# Tuning a minibinder against restriction endonuclease subunit S

The starting design is an 89-residue minibinder that rests its first and third helices against restriction endonuclease subunit S from Mycoplasmopsis cynos.

Starting design: MSEFERLLEQYYEEGKEIKKQVQEEVYSGGNPPKKLLRKGFRSYRKIKKLLRKMKRKGWLKGDLKEQAREYRRFLRQYRRLLKRAKRNR

Target, possibly one domain of the protein: MLILYYVWEQERFNNLYIFASEGGTPSTFVEEYYKNGKIPFVKIEDTLKKYIYSTKNFITELGLNKSSAWIIKKDNIIFTNGATVGNISINKIDLSTKQGILGIILKENFNVEFIYYLLNTINFKNKINQIKTKGTFDILTLNNIDTIKINIINNKNEQLKISNLLSKIDSLIALHQRELKILKIFKKSLLQKMIVGEKFDNFISVINKNNKRLRTGKVREYLSKI

Computed backbone of the complex, before any changes:
């Protein structure tokens, strides 16, 4: 069945998950909660990418047990709801989060990649922004998020086809952005040589000096001959 | 005051254990036993009442002020978990 014929149904956010909660920050005044910790501990800086494979910070078992922190099993949604609102990631390791960062344990019938893309839509972001602007304080609560209506597909195989297509498109976009960046570096190098009246460097020499790897075969091939 | 501090810490530790048990049941897709949920709501209310009493008496200062923020965060998470678990039944 073509993706165009899939049936979308409206659903409340709280029906997507079996459990969702903020994390917690163990007291920073107690060294034993952090020193030599092995439990990954997510802060805002870790939520800037789609996937969380590692964290800069760690807590100990004692820190976990003496705070509101909890373990979010891998392949679930990480969503910032505190001082920074709306960063969305998928954890690829078991981890904990600070307060202001939600762990969202999805129901089994929802693909995590599909939900990731759904929450990154302009529609969902606009609904988040509407909630933020109506409050006297810029704090996004889970109760506020729970009532957001979103359009979903309930068939998991259909979800997978959509998420796979979007993931392939993202990969192509990233490839073309890398190509564009490389071309801009080469153009800038040529223009700089014109300004100072010096000999042009060949394309490969410029890319090596800038420590860049070019992955675009046809463009790389053409420019390498100039 | 130190007796209340010890009692609040005791209730909090008991509450964390009960919360972990309820959370594990929810994670596995099951429903926590009614006994466990009742124990959880009772535990939640004990912590809440004691924390309110200590706030009214002005005892949540210094190191206890920061700990009180952790207790309130814990209570919010605890209530939410218990209500979610009850609704899923």
């Amino acid at each position: 069945m073509l993706i165009l014929y899939y049936v979308w149904e409206q659903e409340r956010f709280n029906n997507l998950y079996i459990f969702a909660s903020e994390g917690g920050t163990p007291s920073t005044f107690v060294e034993e909660y952090y020193k030599n910790g092995k439990i990954p501990f997510v802060k805002i800086e870790d939520t800037l990418k789609k996937y969380i494979y590692s964290t800069k910070n760690f807590i100990t078992e004692l820190g976990l047990n003496k705070s509101s922190a909890w373990i979010i099993k891998k392949d679930n949604i990480i969503f910032t709801n505190g001082a920074t609102v709306g960063n969305i990631s998928i954890n690829k390791i078991d981890l904990s989060t600070k307060q202001g960062i939600l762990g969202i344990i999805l129901k089994e019938n929802f693909n995590v990649e599909f939900i990731y893309y759904l929450l990154n839509t302009i529609n969902f972001k606009n609904k988040i922004n509407q909630i933020k602007t109506k409050g006297t304080f810029d704090i996004l609560t889970l109760n506020n998020i729970d009532t957001i209506k979103i359009n979903i597909i309930n068939n998991k195989n259909e979800q997978l086809k959509i998420s796979n297509l979007l993931s392939k498109i993202d990969s192509l976009i990233a490839l073309h952005q890398r190509e564009l960046k490389i071309l801009k570096i080469f153009k800038k190098s040529l223009l700089q040589k014109m300004i100072v009246g010096e000999k042009f460097d060949n394309f490969i020499s410029v890319i090596n000096k800038n420590n860049k790897r070019l992955r675009t075969g046809k463009v790389r091939e053409y420019l390498s001959k100039i | 005051m130190s007796e209340f501090e010890r009692l609040l810490e005791q209730y909090y530790e008991e509450g964390k254990e009960i919360k972990k048990q309820v959370q594990e049941e929810v994670y596995s897709g099951g429903n926590p036993p009614k006994k466990l949920l009742r124990k959880g709501f009772r535990s939640y209310r004990k912590i809440k009442k004691l924390l309110r009493k200590m706030k009214r008496k002005g005892w949540l200062k210094g190191d206890l002020k920061e700990q009180a923020r952790e207790y309130r965060r814990f209570l919010r998470q605890y209530r939410r978990l218990l209500k979610r678990a009850k609704r899923n039944r």

Helix 1 meets target residues N65 to S67 and reaches across to W70. Helix 3 runs from the target's F29, past S68 and F19, to Y17 and D146. Every structure here is a computational estimate, as is every gain, loss or lack of change, and none is a measurement.

Each variant is compared with the parent, meaning the best design so far. An edit is carried forward only when its variant becomes the new parent.

## The end of helix 3

Problem: The binder's R84 lies against target Y17 and hydrogen-bonds to the backbone of N14 and Y17. What does R84Y do?

Solution: Predicted binding is reduced, and the variant has no reliable modelled placement. Tyrosine probably cannot reproduce arginine's several hydrogen bonds to backbone oxygens.

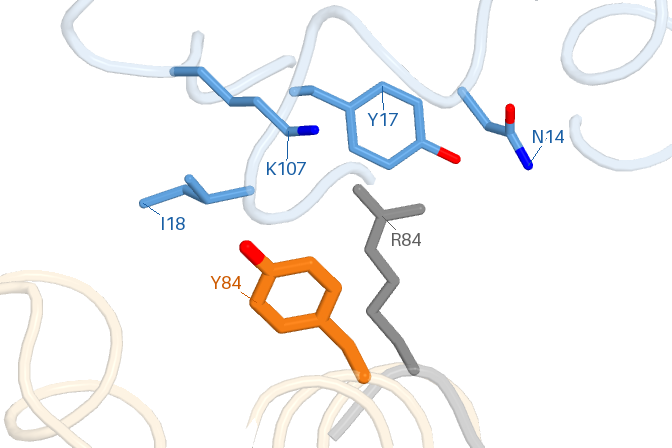
R84Y is shown with the old side chain in gray, the new one in orange, and target N14, Y17, I18 and K107 in blue. The close-ups each come from a single predicted structure, whose polar contacts are dashed; the text counts only contacts that most of the models share.

Problem: Binder R80 forms a salt bridge with target D146, hydrogen-bonds to Y17 and N143, and touches L142. How does R80H fare?

Solution: Predicted binding is essentially unchanged, so the parent stays. Histidine hydrogen-bonds to target Y17 and D146 and lies against Y17 and L142, which may offset the missing salt bridge.

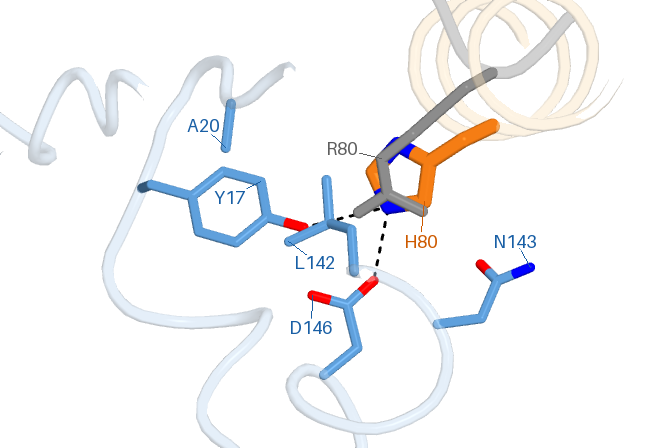
R80H is shown with target Y17, L142, N143 and D146.

## The end of helix 1

Problem: Binder Y27 rests against target W70, K73 and I105 and hydrogen-bonds to the I71 backbone. What follows from Y27A?

Solution: Computed binding goes up, and this variant becomes the parent. Alanine only grazes target I18, and binder E13 stops packing against target K66. However, binder Y12 and E70 gain hydrogen bonds to the target backbone at S68 and T25 respectively, while binder E66 meets target S27. Removing the bulky ring may let the helices settle better elsewhere.

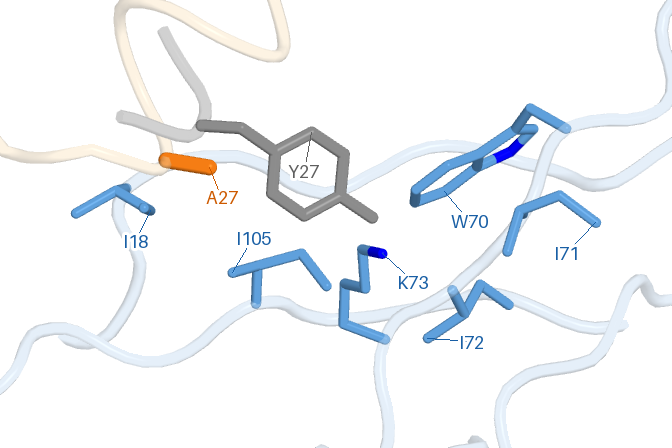
Y27A is shown with target I18, W70, I71, K73 and I105.

## The central face around target K66, S68 and F19

Problem: In this parent, binder Q67 hydrogen-bonds to the backbone of target K66. What is the effect of Q67E?

Solution: The variant is predicted to bind far more weakly. Glutamate makes no lasting contact, and binder E66, R73 and Q77 also lose interactions. A likely cause is that glutamate cannot donate a hydrogen bond as glutamine's amide does.

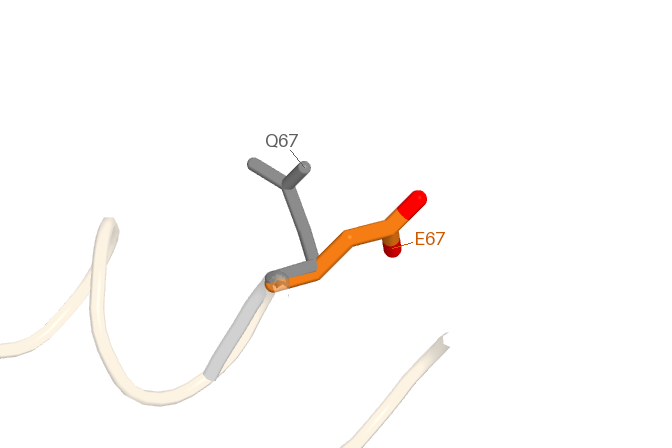
Q67E is shown with the old binder laid onto the new pose and no target residue near enough to draw.

Problem: Binder R73 leans on target S68 and Q99. What happens with R73E?

Solution: Computed binding drops sharply, leaving no dependable pose. The shorter, acidic side chain may give up packing while bringing negative charge toward the target's loop backbone.

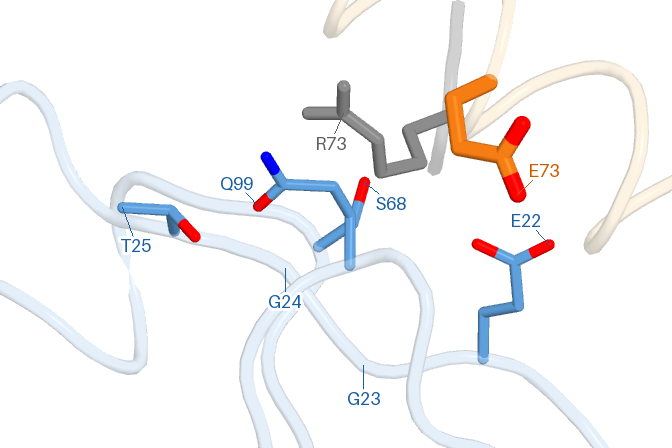
R73E is shown with target E22 to T25, S68 and Q99.

Problem: Binder E9, on helix 1, forms a salt bridge with target K66. How does E9H compare?

Solution: It is computed to be unfavorable. Histidine holds no steady contact, and binder Y12 and E66 lose interactions too. Loss of the charge pair plausibly loosens this end of the helix.

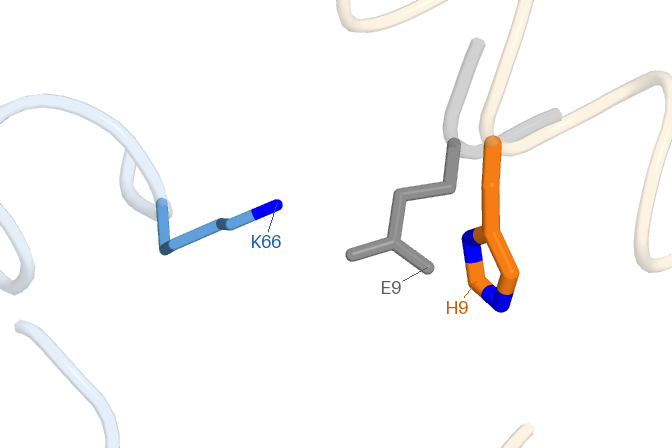
E9H is shown with target K66.

Problem: Binder Q77, on helix 3, touches target S68 and hydrogen-bonds to the backbone of E22, G23 and S68. What does Q77E do?

Solution: Predicted binding is greatly reduced, and the binder's placement becomes uncertain. Glutamine appears to bridge two target loops, a job for which a similarly shaped side chain without a hydrogen-bond donor is poorly suited.

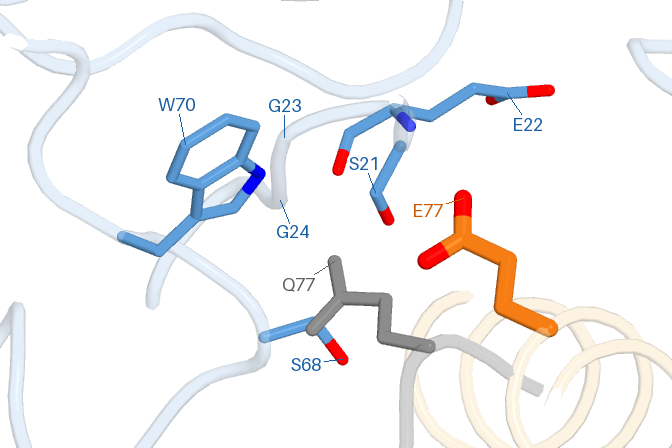
Q77E is shown with target S21 to G24, S68 and W70.

Problem: One turn along, binder L81 sits against target F19. What comes of L81R?

Solution: The edit is computed to be strongly unfavorable, with no convincing docked arrangement. It probably disrupts a hydrophobic contact by inserting a long, charged side chain that is costly to bury.

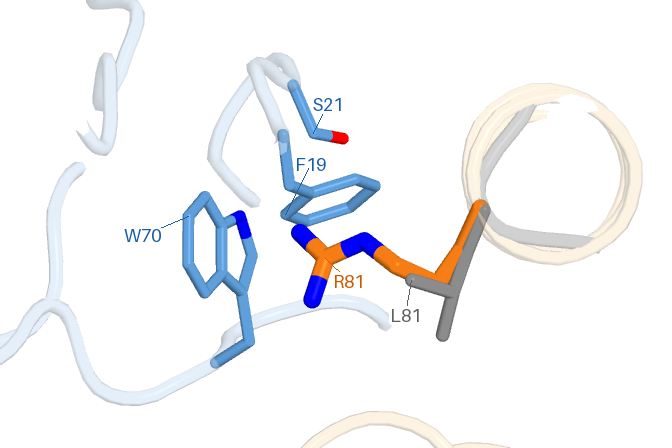
L81R is shown on the earlier design's pose, with target F19, S21 and W70.

Problem: Return to binder E9 and its salt bridge with target K66. What about E9K?

Solution: Computed binding goes down steeply. Lysine finds no stable partner, binder E70 loses its bond to target T25, and binder Q77 lets go of target S68. Repulsion from K66 could explain why this costs more than histidine does.

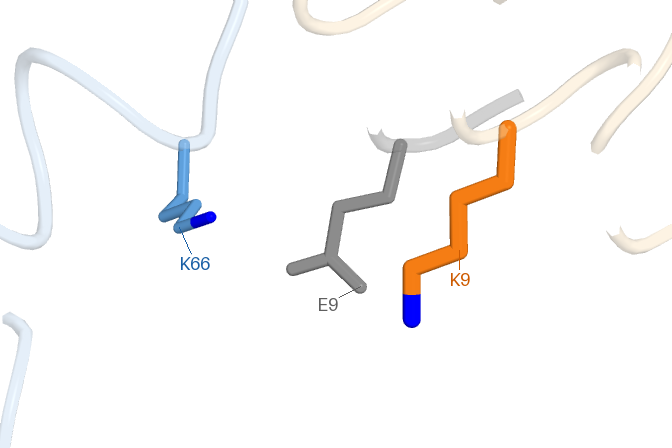
E9K is shown with target K66.

Problem: Binder K16, on helix 1, touches target N65 and hydrogen-bonds to the backbone of L64, S67 and A69. How does K16E fare?

Solution: Much weaker binding is predicted, and no pose can be trusted. Lysine's positive tip likely suits a cluster of backbone oxygens at the end of a target helix, where glutamate would be repelled.

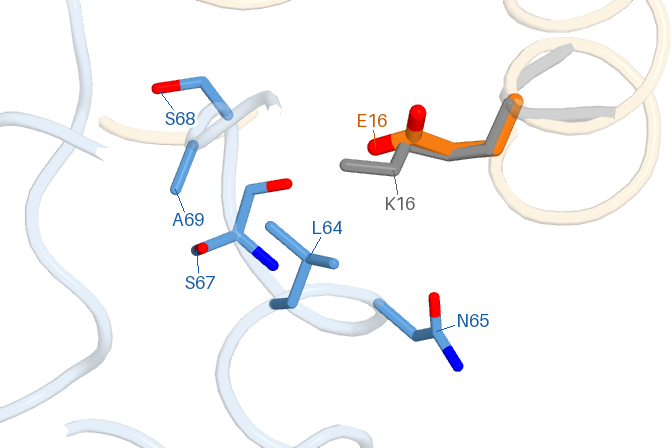
K16E is shown on the earlier design's pose, with target L64, N65 and S67 to A69.

Problem: Binder Q67 bonds to the target's K66 backbone. What does Q67D change?

Solution: Predicted binding is heavily reduced. Aspartate keeps no regular contact with the target, presumably because it is shorter and, like glutamate, lacks a donor.

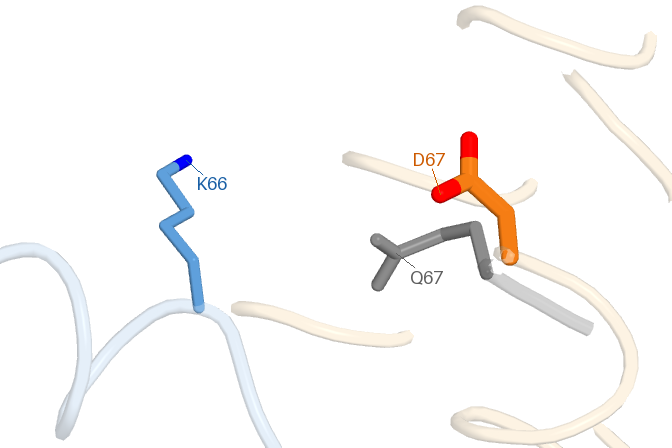
Q67D is shown with target K66.

Problem: Binder Y12, on helix 1, lies against target K66 and S67 and hydrogen-bonds to the backbone of S67 and S68. What happens when Y12F removes its hydroxyl?

Solution: The variant is predicted to bind far more tightly and becomes the parent, carrying Y27A+Y12F. The ring keeps its packing, and binder E70 gains contact with target S67. Perhaps taking the hydroxyl out of water costs more than its hydrogen bonds repay, though the contacts alone do not explain so large a gain.

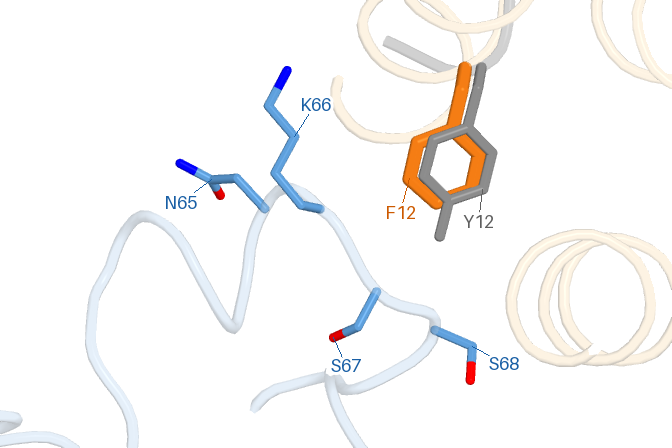
Y12F is shown with target N65 to S68.

Problem: With F12 in place, binder Q67 still bonds to the target's K66 backbone. How does Q67E behave in this parent?

Solution: Computed binding goes down, though less severely than before. Glutamate again has no persistent contact, and binder E66 loses a hydrogen bond to target T28. The missing donor remains the likely cause.

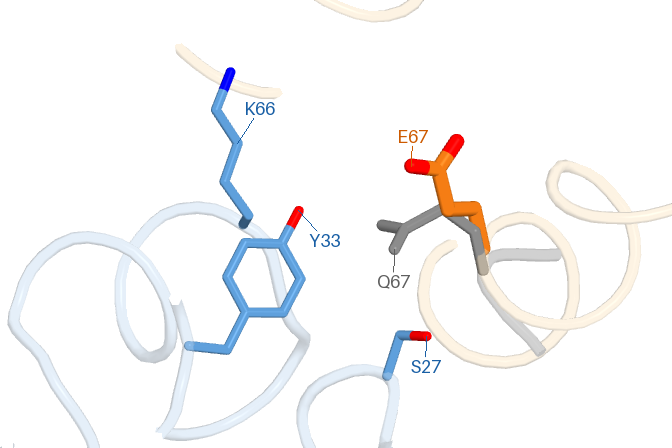
Q67E is shown with target S27, Y33 and K66.

## The interface edges

Problem: Binder E66, early in helix 3, hydrogen-bonds to target S27 and T28 and rests against S27 and F29. What does E66D do?

Solution: Predicted binding stays about level, and the parent is retained. The shorter aspartate keeps only the F29 contact, suggesting that those hydrogen bonds add little net benefit.

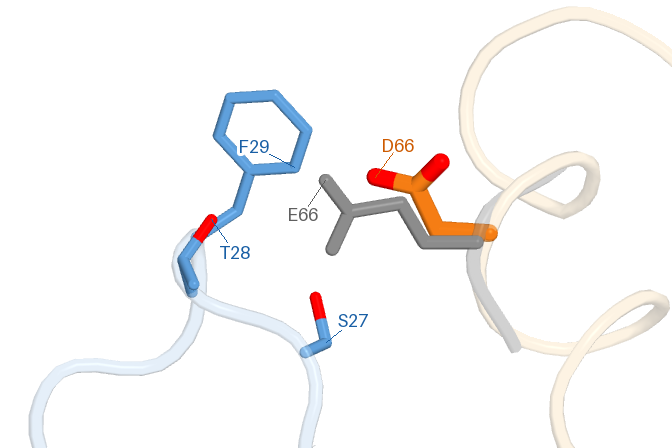
E66D is shown with target S27, T28 and F29.

Problem: Binder D63 lies in a loop with no consistent target contact. What follows from D63E?

Solution: The edit is computed to be roughly neutral and is not kept. The longer glutamate reaches target F29, but a charged side chain against an aromatic ring probably offers little.

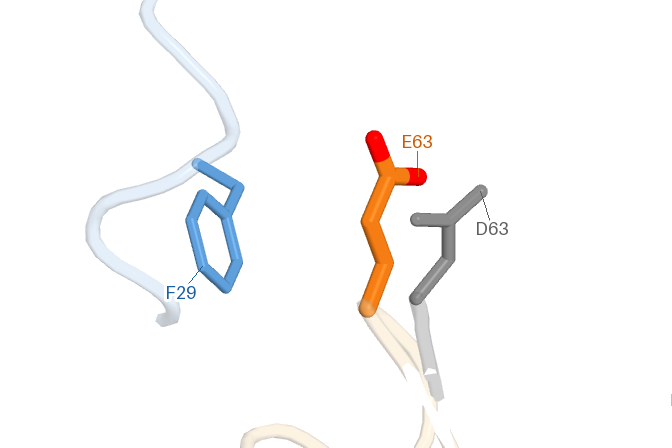
D63E is shown with target F29.

Problem: Binder K20, on helix 1, has no regular partner on the target. How does K20F compare?

Solution: Predicted binding is about the same, so K20 stays. Phenylalanine finds no partner either, which probably explains the indifference.

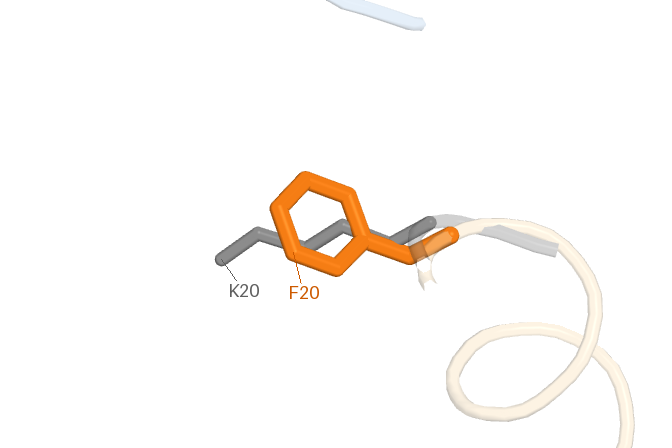
K20F is shown with no target residue near enough to draw.

## The whole interface

The best design is Y27A+Y12F. Its predicted binding is greatly improved over the start, and its interface is modelled with confidence.

Final design: MSEFERLLEQYFEEGKEIKKQVQEEVASGGNPPKKLLRKGFRSYRKIKKLLRKMKRKGWLKGDLKEQAREYRRFLRQYRRLLKRAKRNR

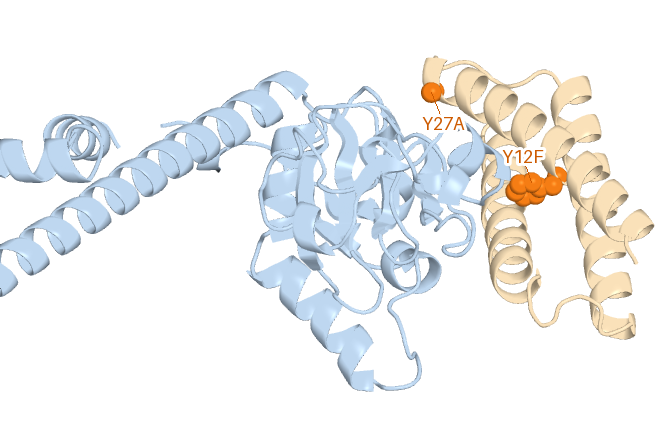
The final complex is shown with the target in pale blue, the binder in pale orange, and the side chains from Y27A+Y12F as orange spheres.

The predictions favor a binder that offers hydrogen-bond donors to this target's exposed backbone: lysine at binder position 16, glutamine at 67 and 77, and arginine at 84. They also favor glutamate at 9 opposite target K66, arginine at 73 against target S68 and Q99, and leucine at 81 against target F19. On helix 1, they prefer phenylalanine at 12 and a small alanine at 27 to tyrosine at either position. Binder positions 20, 63, 66 and 80 tolerate the one alternative tried at each.

The edits to avoid, by these predictions, are acidic side chains at binder positions 16, 67, 73 and 77, loss of the negative charge at 9, arginine at 81, and tyrosine at 84.